Nanobody replacements against a Nocardia DUF397 protein

The target was the DUF397 domain-containing protein from Nocardia, possibly a single domain of it: MRNENVPRYRPDTGYTKSSFSEGGGNCVEVKFANECVLIRDSKYTGPADEQPTLPIPAASWPLFLDLILSGESGTLDSGVTIVVHPDRRATITAADVTLDYTPDEWDAFTKGVADGQFAHT

The starting binder was this nanobody, numbered sequentially along the chain: QVQLQESGGGLVQPGGSLRLSCAASGLTSSISAMGWFRQAPGKEREFVAMIITGNGITDYADSVKGRFTISRDNGKNTVYLQMDSLKPEDTAVYYCAARTNRYGPFRSPEIYDSWGQGTQVTVSS

Folding the sequences together gives this model.
């Protein structure tokens, strides 16, 4: 067993991001779980156990990706809402969680979706 | 079934410009993205540019960024490639491509299920 000599500053959280995201900074983060897909914002700097995390039912995930690729705002049957603003910012809302993304973050995420980085096969 | 027809190729001097067009017909509502690839003699077909039909987001190969612009006429299912500041290394057959699969590595030619016949672009003094 390794002791204090093994760095543990950034434990693996299971979240991934689009390869089109610039640097290690601001981006859409996605984690696949058994019954849902979790989305969060890498810009968050508060306590980790309070980070807003938006759950999307796994059955709704393909429809969520389709809505992203359509470029339109919309609400899925599960209640997940995407708003694409005129200035190309995007907002995702589900339950009491709201995530806001810049145009660059949203473009990178959308390219990742189109590239197949977030689809289950 | 999607059919693609390119036009606009030709001979041009270095530093010149050309505009390629690609008209899509058939089951065009199924197209999720359109793009351009090129193939020089003895080389593999390489990615040039693509546009996602739903939201208009584009991507470019590094070798053409800032010189080439892909655009789309929403009402006519036509995609254009405006090629400015042309160089001899841009000489190739340019192919228009379309995909109906919603997801997949869009810089890879294998994800595109419809192709045009190609149009020759030659950049020479």
């Amino acid at each position: 067993m390794r002791n204090e000599n093994v760095p543990r500053y950034r434990p693996d959280t299971g979240y991934t991001k689009s390869s089109f995201s610039e640097g290690g900074g601001n981006c859409v983060e996605v984690k696949f779980a058994n019954e849902c897909v979790l989305i969060r914002d890498s810009k968050y700097t508060g306590p980790a156990d309070e980070q807003p995390t938006l759950p999307i039912p796994a059955a709704s995930w393909p429809l969520f990706l389709d809505l992203i690729l359509s470029g339109e705002s919309g609400t899925l049957d599960s209640g997940v809402t995407i708003v694409v603003h005129p200035d190309r910012r995007a907002t995702i809302t589900a339950a009491d969680v709201t995530l806001d993304y810049t145009p660059d973050e949203w473009d990178a995420f959308t390219k990742g979706v189109a590239d197949g980085q977030f689809a289950h096969t | 079934q999607v059919q693609l027809q390119e036009s606009g190729g030709g001979l041009v001097q270095p530093g010149g410009s050309l505009r390629l067009s690609c008209a899509a017909s058939g089951l065009t509502s199924s197209i999720s993205a359109m793009g351009w690839f090129r193939q020089a003699p003895g080389k593999e077909r390489e990615f040039v540019a693509m546009i996602i039909t739903g939201n208009g987001i584009t991507d470019y190969a590094d070798s053409v960024k800032g010189r080439f612009t892909i655009s789309r006429d929403n009402g006519k299912n036509t995609v254009y490639l405006q090629m400015d500041s042309l160089k001899p290394e841009d000489t190739a057959v340019y192919y228009c491509a379309a995909r109906t699969n919603r997801y997949g590595p869009f810089r890879s030619p294998e994800i595109y299920d419809s192709w045009g016949q190609g149009t020759q672009v030659t950049v020479s003094s």

Nothing was measured in a laboratory; every structure and every outcome below was computed.

Trial 1. The binder received lysine in place of Gly54 in CDR2, and alanine for Arg99 and glycine for Pro105 in CDR3. Gly54 had grazed target Leu69, Ser70 and Gly71, Arg99 had hydrogen-bonded to the target backbone at Ala114, and Pro105 had brushed target Asp115. Predicted binding came out far weaker than for the starting design, which remained the incumbent. The variant could not be placed reliably, and lysine may have crowded the space beside the target.

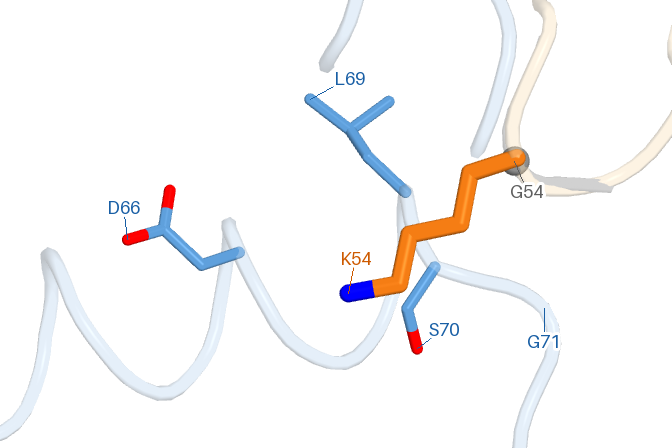
Lysine in place of binder Gly54, laid onto the earlier pose near target Leu69 and Ser70, with the old side chain gray, the new orange and target residues blue. Here and below, any dashes link polar atoms that lie close in one sampled model; a bond that most other predictions lack is treated as absent in the text.

Trial 2. Serine stood in place of Asn55 in CDR2, histidine replaced Arg102 and tyrosine replaced Gly104. Asn55 had lightly touched target Ile68 through Gly71 and Thr110. In CDR3, Arg102 had formed a salt bridge with target Asp66, and Gly104 a backbone hydrogen bond with target Ala114. Predicted binding suffered greatly. No dependable pose emerged, but shorter, mostly neutral histidine would be a poor partner for aspartate.

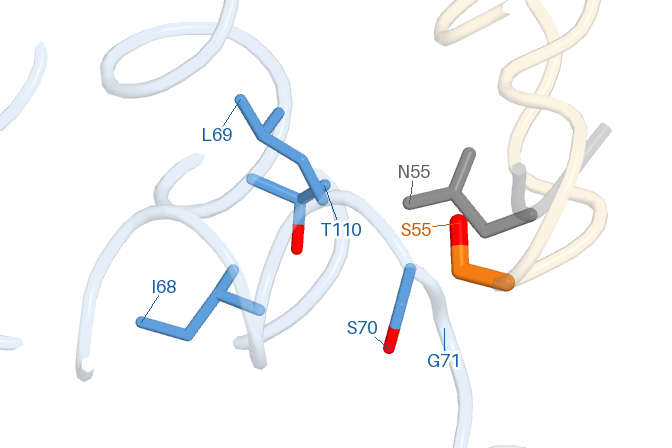
Serine in place of binder Asn55, with target Ile68 through Gly71 and Thr110.

Trial 3. Asparagine went in place of both Gly54 and Tyr103, and histidine replaced the salt-bridging Arg102. In CDR3, Tyr103 had lain against target Leu65, Leu69, Val113 and Ala119, hydrogen-bonding to Asp66 and the Pro62 backbone. This form was predicted to grip less tightly and was dropped. Asn54 rested on target Ser70 and bonded to its backbone, His102 met target Leu69, and Asp59 settled against target Lys111. However, Asn103 held nothing steadily, and the salt bridge at 102 and the Gly104 bond vanished. Those losses probably outweighed the gains.

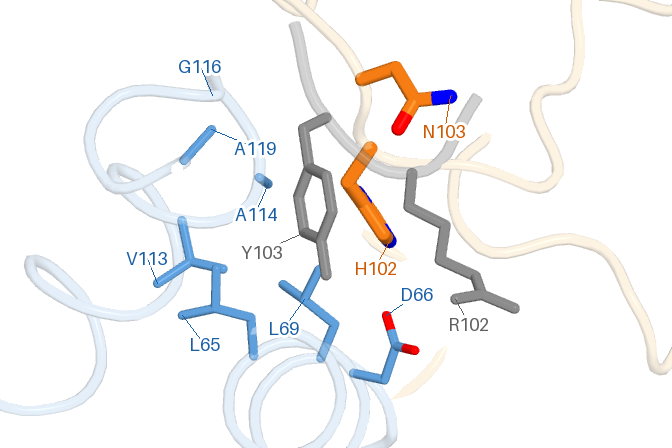
Asparagine and histidine in place of binder Tyr103 and Arg102, near target Leu65, Asp66 and Leu69.

Trial 4. Phenylalanine went in place of Asp59 and Arg102, and leucine replaced Phe106. Asp59, in CDR2, had paired with target Lys111. Phe106, in CDR3, had nestled against target Phe20, Lys111, Ala114 and Asp115, its backbone bonding to Asp115. The variant was classed as sharply lowering predicted affinity. Its pose was uncertain, though removing the charges behind two salt bridges was a plausible cause.

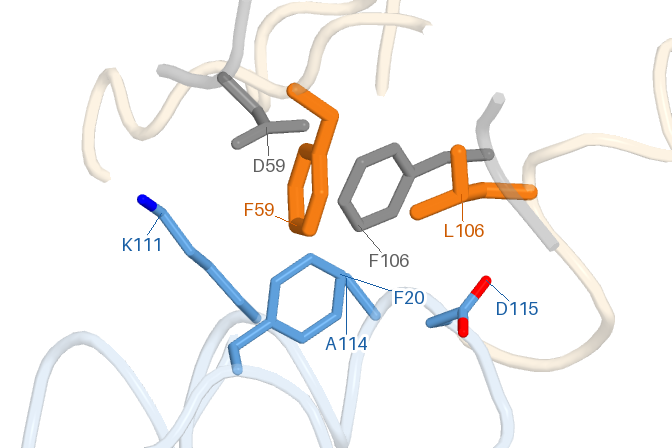
Leucine and phenylalanine in place of binder Phe106 and Asp59, with target Phe20, Lys111, Ala114 and Asp115.

Trial 5. The replacements were isoleucine in place of Thr58, valine for Tyr103 and tyrosine for Phe106. Thr58, in CDR2, had bonded through its backbone to target Lys111, while both rings had lain across target helices. Affinity was expected to decrease, and the incumbent stayed. With no trustworthy pose, one could only suppose that valine covered too little surface or that the hydroxyl at 106 fitted poorly.

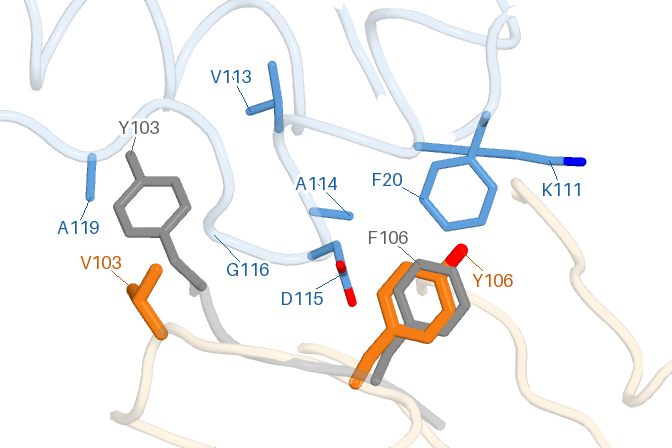
Tyrosine and valine in place of binder Phe106 and Tyr103, near target Phe20, Lys111 and Val113.

Trial 6. CDR2 took alanine in place of Gly54, threonine for Asn55 and phenylalanine for Asp59. The first two had skimmed the target around Leu69, and the third had paired with target Lys111. Computed binding came out far weaker than the incumbent's. No binding mode was resolved, but phenylalanine could not have supplied the negative charge that complemented the lysine.

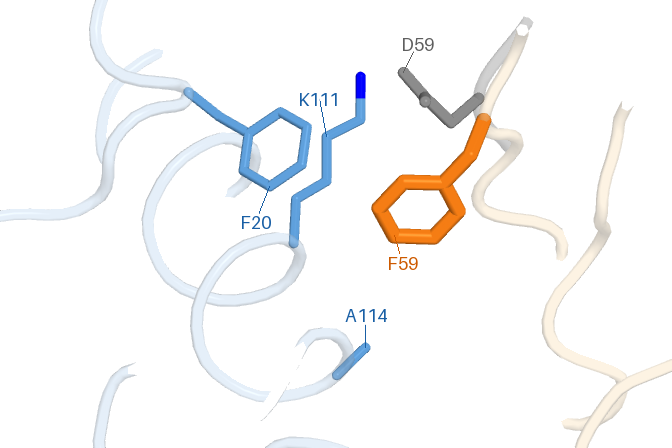
Phenylalanine in place of binder Asp59, with target Phe20, Lys111 and Ala114.

Trial 7. Tyrosine went in place of the lightly touching Gly54, asparagine replaced Ile57 and tryptophan replaced the broadly engaged Tyr103. Ile57, in CDR2, had leaned on target Asp107, Thr110 and Lys111. Modelled binding suffered. The new contacts were unreliable, though polar asparagine may have matched the carbon-rich parts of those helical residues less well than isoleucine.

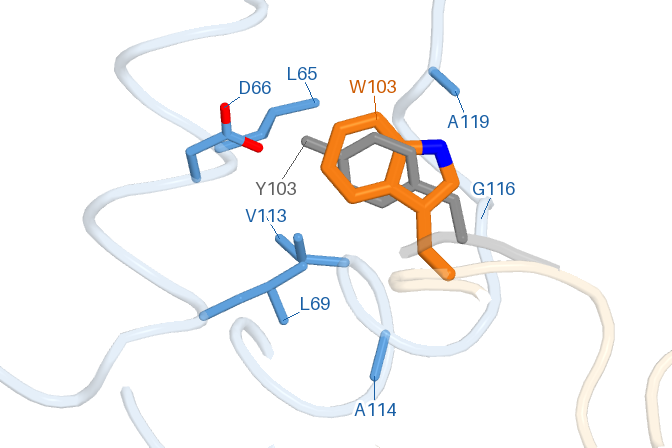
Tryptophan in place of binder Tyr103, near target Leu65, Leu69 and Val113.

Trial 8. Aspartate stood in place of Thr58, phenylalanine replaced Arg99 and leucine replaced Gly104. Thr58 had hydrogen-bonded to target Lys111, and the other two to target Ala114. This form was predicted to grip far less tightly and found no clear pose. Glycine allows close approach and unusual backbone angles, which leucine may have prevented.

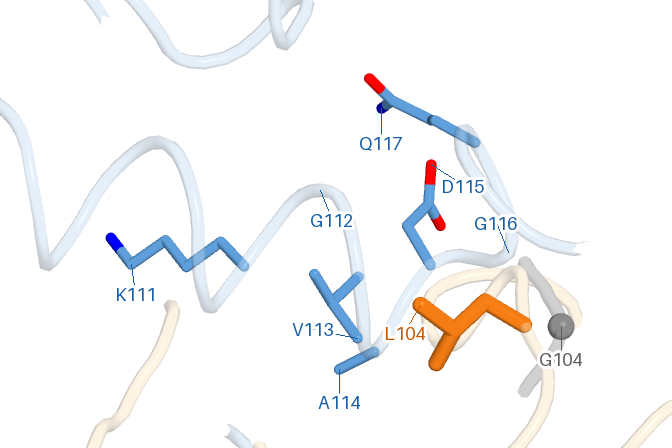
Leucine in place of binder Gly104, overlaid on the earlier pose beside target Lys111 through Gln117.

Trial 9. The binder carried alanine in place of Thr58, arginine for Tyr103 and isoleucine for Pro105. These positions had met target Lys111, the patch around Leu65 and, faintly, Asp115, respectively. The variant was rated strongly affinity-lowering in the prediction. Its placement was doubtful, and charged arginine perhaps suited the largely nonpolar patch less than tyrosine.

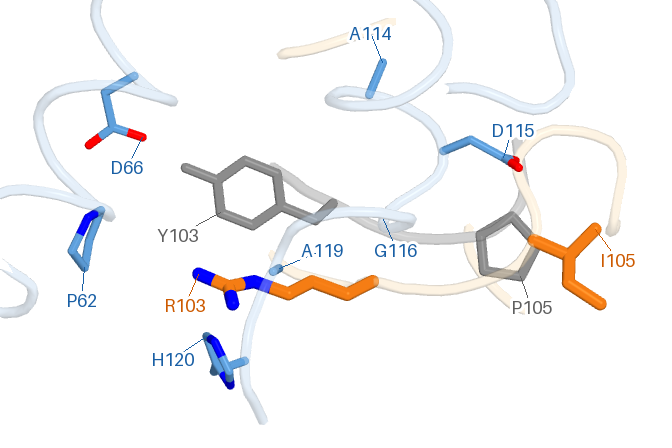
Arginine and isoleucine in place of binder Tyr103 and Pro105, overlaid on the earlier pose near target Asp66, Asp115 and Ala119.

Trial 10. CDR3 took threonine in place of Arg99, serine for Tyr103 and leucine for Pro105. The old residues had reached target Ala114, the nonpolar patch and the edge of Asp115, respectively. Affinity was expected to fall steeply. No credible complex formed, and serine was probably too small to stand in for the ring.

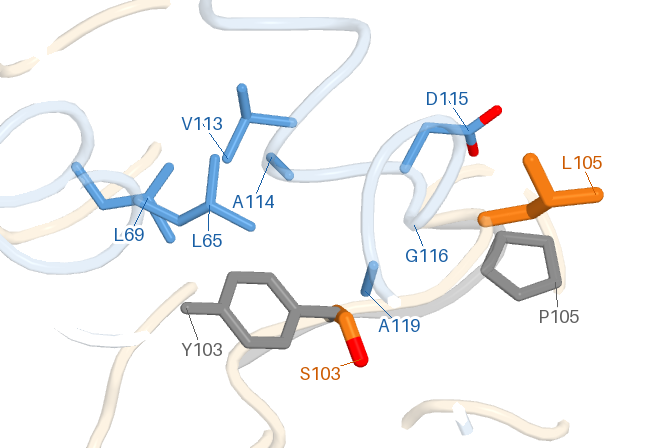
Serine and leucine in place of binder Tyr103 and Pro105, overlaid on the earlier pose near target Leu69, Val113 and Asp115.

Trial 11. Serine went in place of Asp59, lysine replaced Arg99 and aspartate replaced Phe106. Asp59 had paired with target Lys111, Arg99 had bonded to target Ala114, and Phe106 had rested beside target Phe20 and Asp115. Predicted binding came out far below the incumbent's, with no settled pose. Losing a salt bridge while putting a negative charge near Asp115 could have accounted for this.

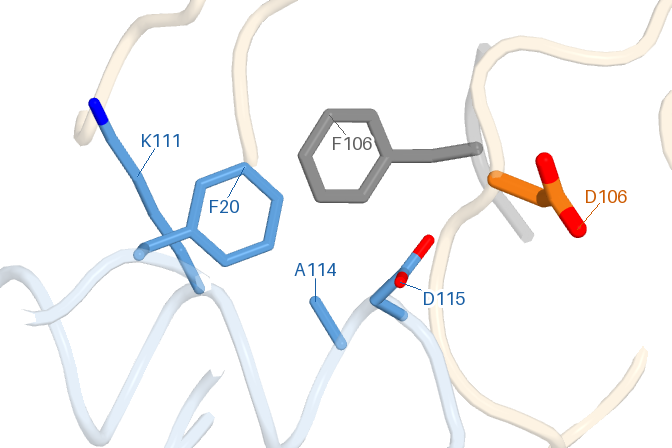
Aspartate in place of binder Phe106, overlaid on the earlier pose with target Phe20, Lys111, Ala114 and Asp115.

Trial 12. The replacements were valine in place of Ile52, lysine for Gly104 and alanine for Pro105. Ile52, in CDR2, had pressed on target Ala114, Gly104 had bonded to it, and Pro105 had skimmed target Asp115. Computed binding suffered badly. The orientation was unresolved, but a side chain at 104 may again have disturbed the loop.

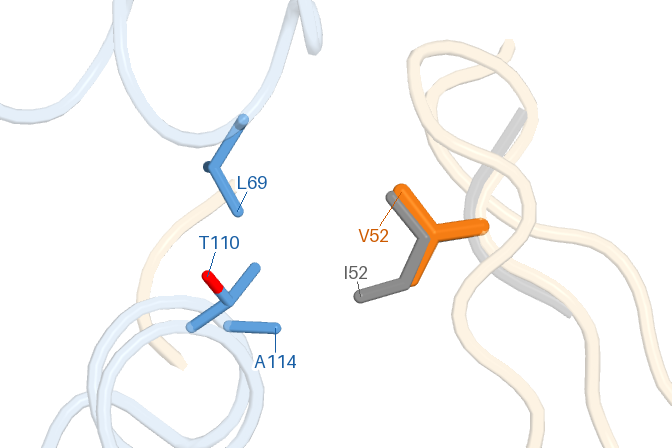
Valine in place of binder Ile52, overlaid on the earlier pose with target Leu69, Thr110 and Ala114.

Trial 13. Proline stood in place of Arg99, arginine replaced Tyr103 and histidine replaced Phe106. Arg99 had bonded to target Ala114, and the rings had covered target Val113 and Phe20, respectively, among other residues. This form was modelled as gripping much less tightly. It lacked a convincing pose, perhaps because both ring positions became more polar and proline constrained CDR3.

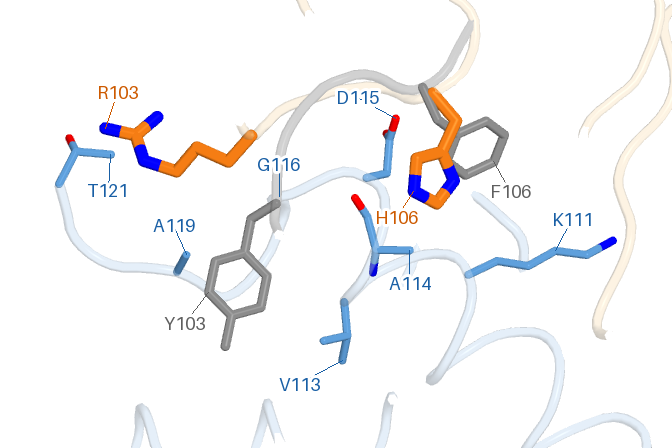
Histidine and arginine in place of binder Phe106 and Tyr103, overlaid on the earlier pose near target Lys111, Val113 and Asp115.

Trial 14. Glutamine went in place of Arg102, asparagine replaced Tyr103 and methionine replaced Gly104. This stretch had held target Asp66, the nonpolar patch and the Ala114 backbone. The variant was classed as greatly reducing predicted affinity, and the starting design remained the incumbent. No firm pose appeared, possibly because charge, ring and backbone freedom were removed together.

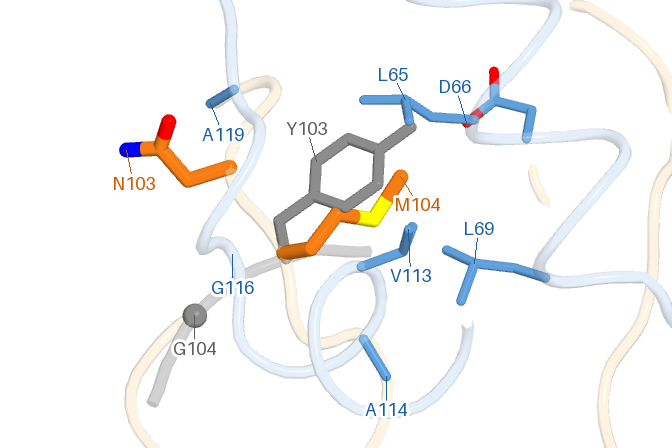
Asparagine and methionine in place of binder Tyr103 and Gly104, near target Leu69, Val113 and Ala114.

Trial 15. CDR3 took valine in place of Asn101, tyrosine for Pro105 and glycine for Ile111. Only Pro105 had made even light contact, at target Asp115. Affinity was expected to decrease, so the variant was discarded. Its pose was uncertain, and the old contacts did not explain the loss.

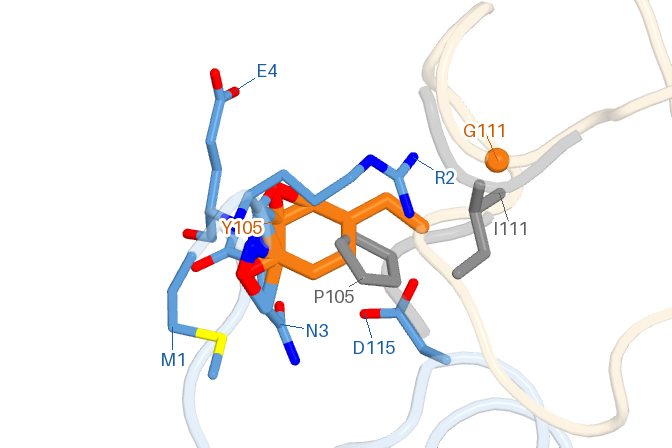
Tyrosine and glycine in place of binder Pro105 and Ile111, with target Met1 through Glu4 and Asp115.

Trial 16. Leucine went in place of Ser32 in CDR1, alanine replaced Asn55 and arginine replaced Pro105. Ser32 had lacked steady contact, Asn55 had skimmed the target around Leu69, and Pro105 had brushed target Asp115. Predicted binding came out stronger, and all three replacements entered the new incumbent. Ala55 made a backbone-to-backbone hydrogen bond with target Leu69, Leu32 just reached that residue, and Arg105 lay against target Asp115 in a salt bridge. Ile52 added contacts with target Leu69 and Thr110, and Arg102 bonded to the target's Pro62 backbone, while Tyr103 let go of target Leu65, Asp66 and Leu69. Charge pairing and a closer CDR2 fit probably helped, though no replacement was isolated.

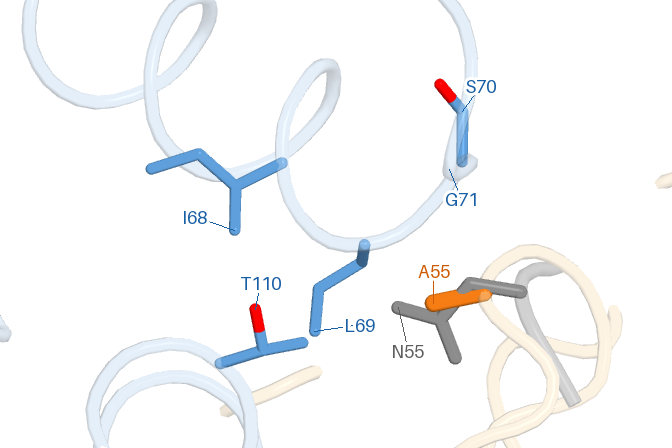
Alanine in place of binder Asn55, with target Ile68 through Gly71 and Thr110.

Trial 17. The incumbent received lysine in place of Arg99, isoleucine for Thr100 and glycine for Ile111, all in CDR3. Only Arg99 had steady contact, its bond to the target's Ala114 backbone. Predicted binding improved, and all three were kept. Lys99 only grazed target Ala114, Ile100 and Gly111 made no lasting contact, and Leu32 now rested fully on target Leu69. The contacts did little to explain the gain, which may have reflected loop shape. Lys99 and Gly111 had each appeared in a losing variant, so their effects could not be read apart from their companions.

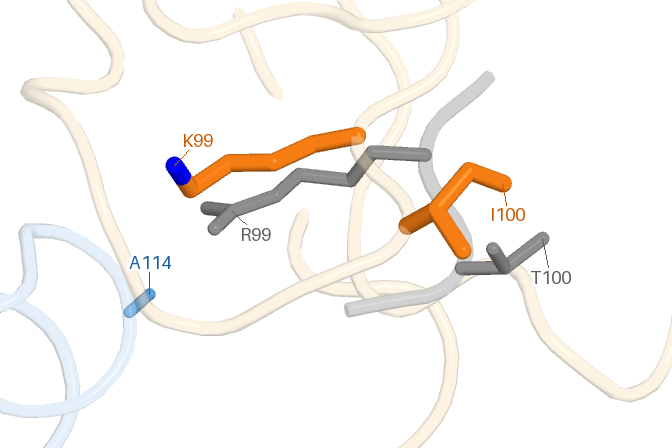
Lysine and isoleucine in place of binder Arg99 and Thr100, with target Ala114.

The best design carried Leu32, Ala55, Lys99, Ile100, Arg105 and Gly111. It was predicted to bind far better than the start, with moderate confidence in its interface. Its sequence was: QVQLQESGGGLVQPGGSLRLSCAASGLTSSILAMGWFRQAPGKEREFVAMIITGAGITDYADSVKGRFTISRDNGKNTVYLQMDSLKPEDTAVYYCAAKINRYGRFRSPEGYDSWGQGTQVTVSS

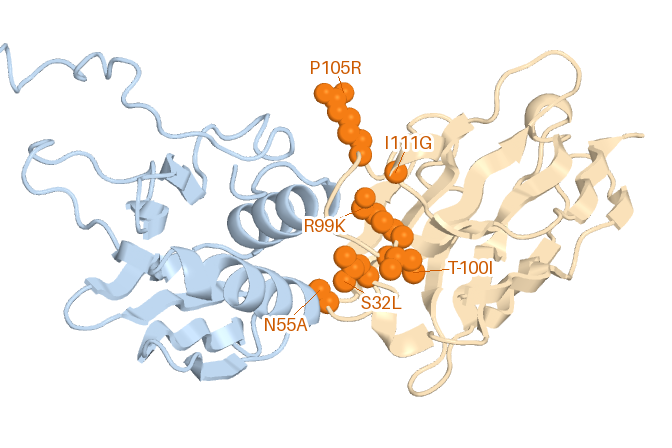
The final complex, target pale blue and binder pale orange, with side chains that differ from the start as orange spheres.

The predictions favored a binder that spanned two helical stretches of the target, Pro62 to Ser70 and Asp107 to Asp115. Target Leu69 drew nonpolar side chains at binder positions 32 and 52, and a backbone bond from small Ala55. Ile52 and Ile57 covered the second helix, and Phe106 sat between it and target Phe20. Tyr103 ended up touching only target Ala119, although every variant lacking it had fared worse.

They also favored complementary charges. Binder Asp59 paired with target Lys111, which also bonded to the Thr58 backbone. Arg102 paired with target Asp66, and in the final model also lay on target Leu65 and Leu69 and bonded to the Gly116 backbone. Arg105 rested against acidic target Asp115, though its salt bridge was not evident in that model.

The predictions disfavored removing the charges at binder positions 59 and 102, exchanging the rings at 103 and 106, or adding side chains at Gly54 and Gly104. Since replacements always came in threes, each of these preferences remained an inference.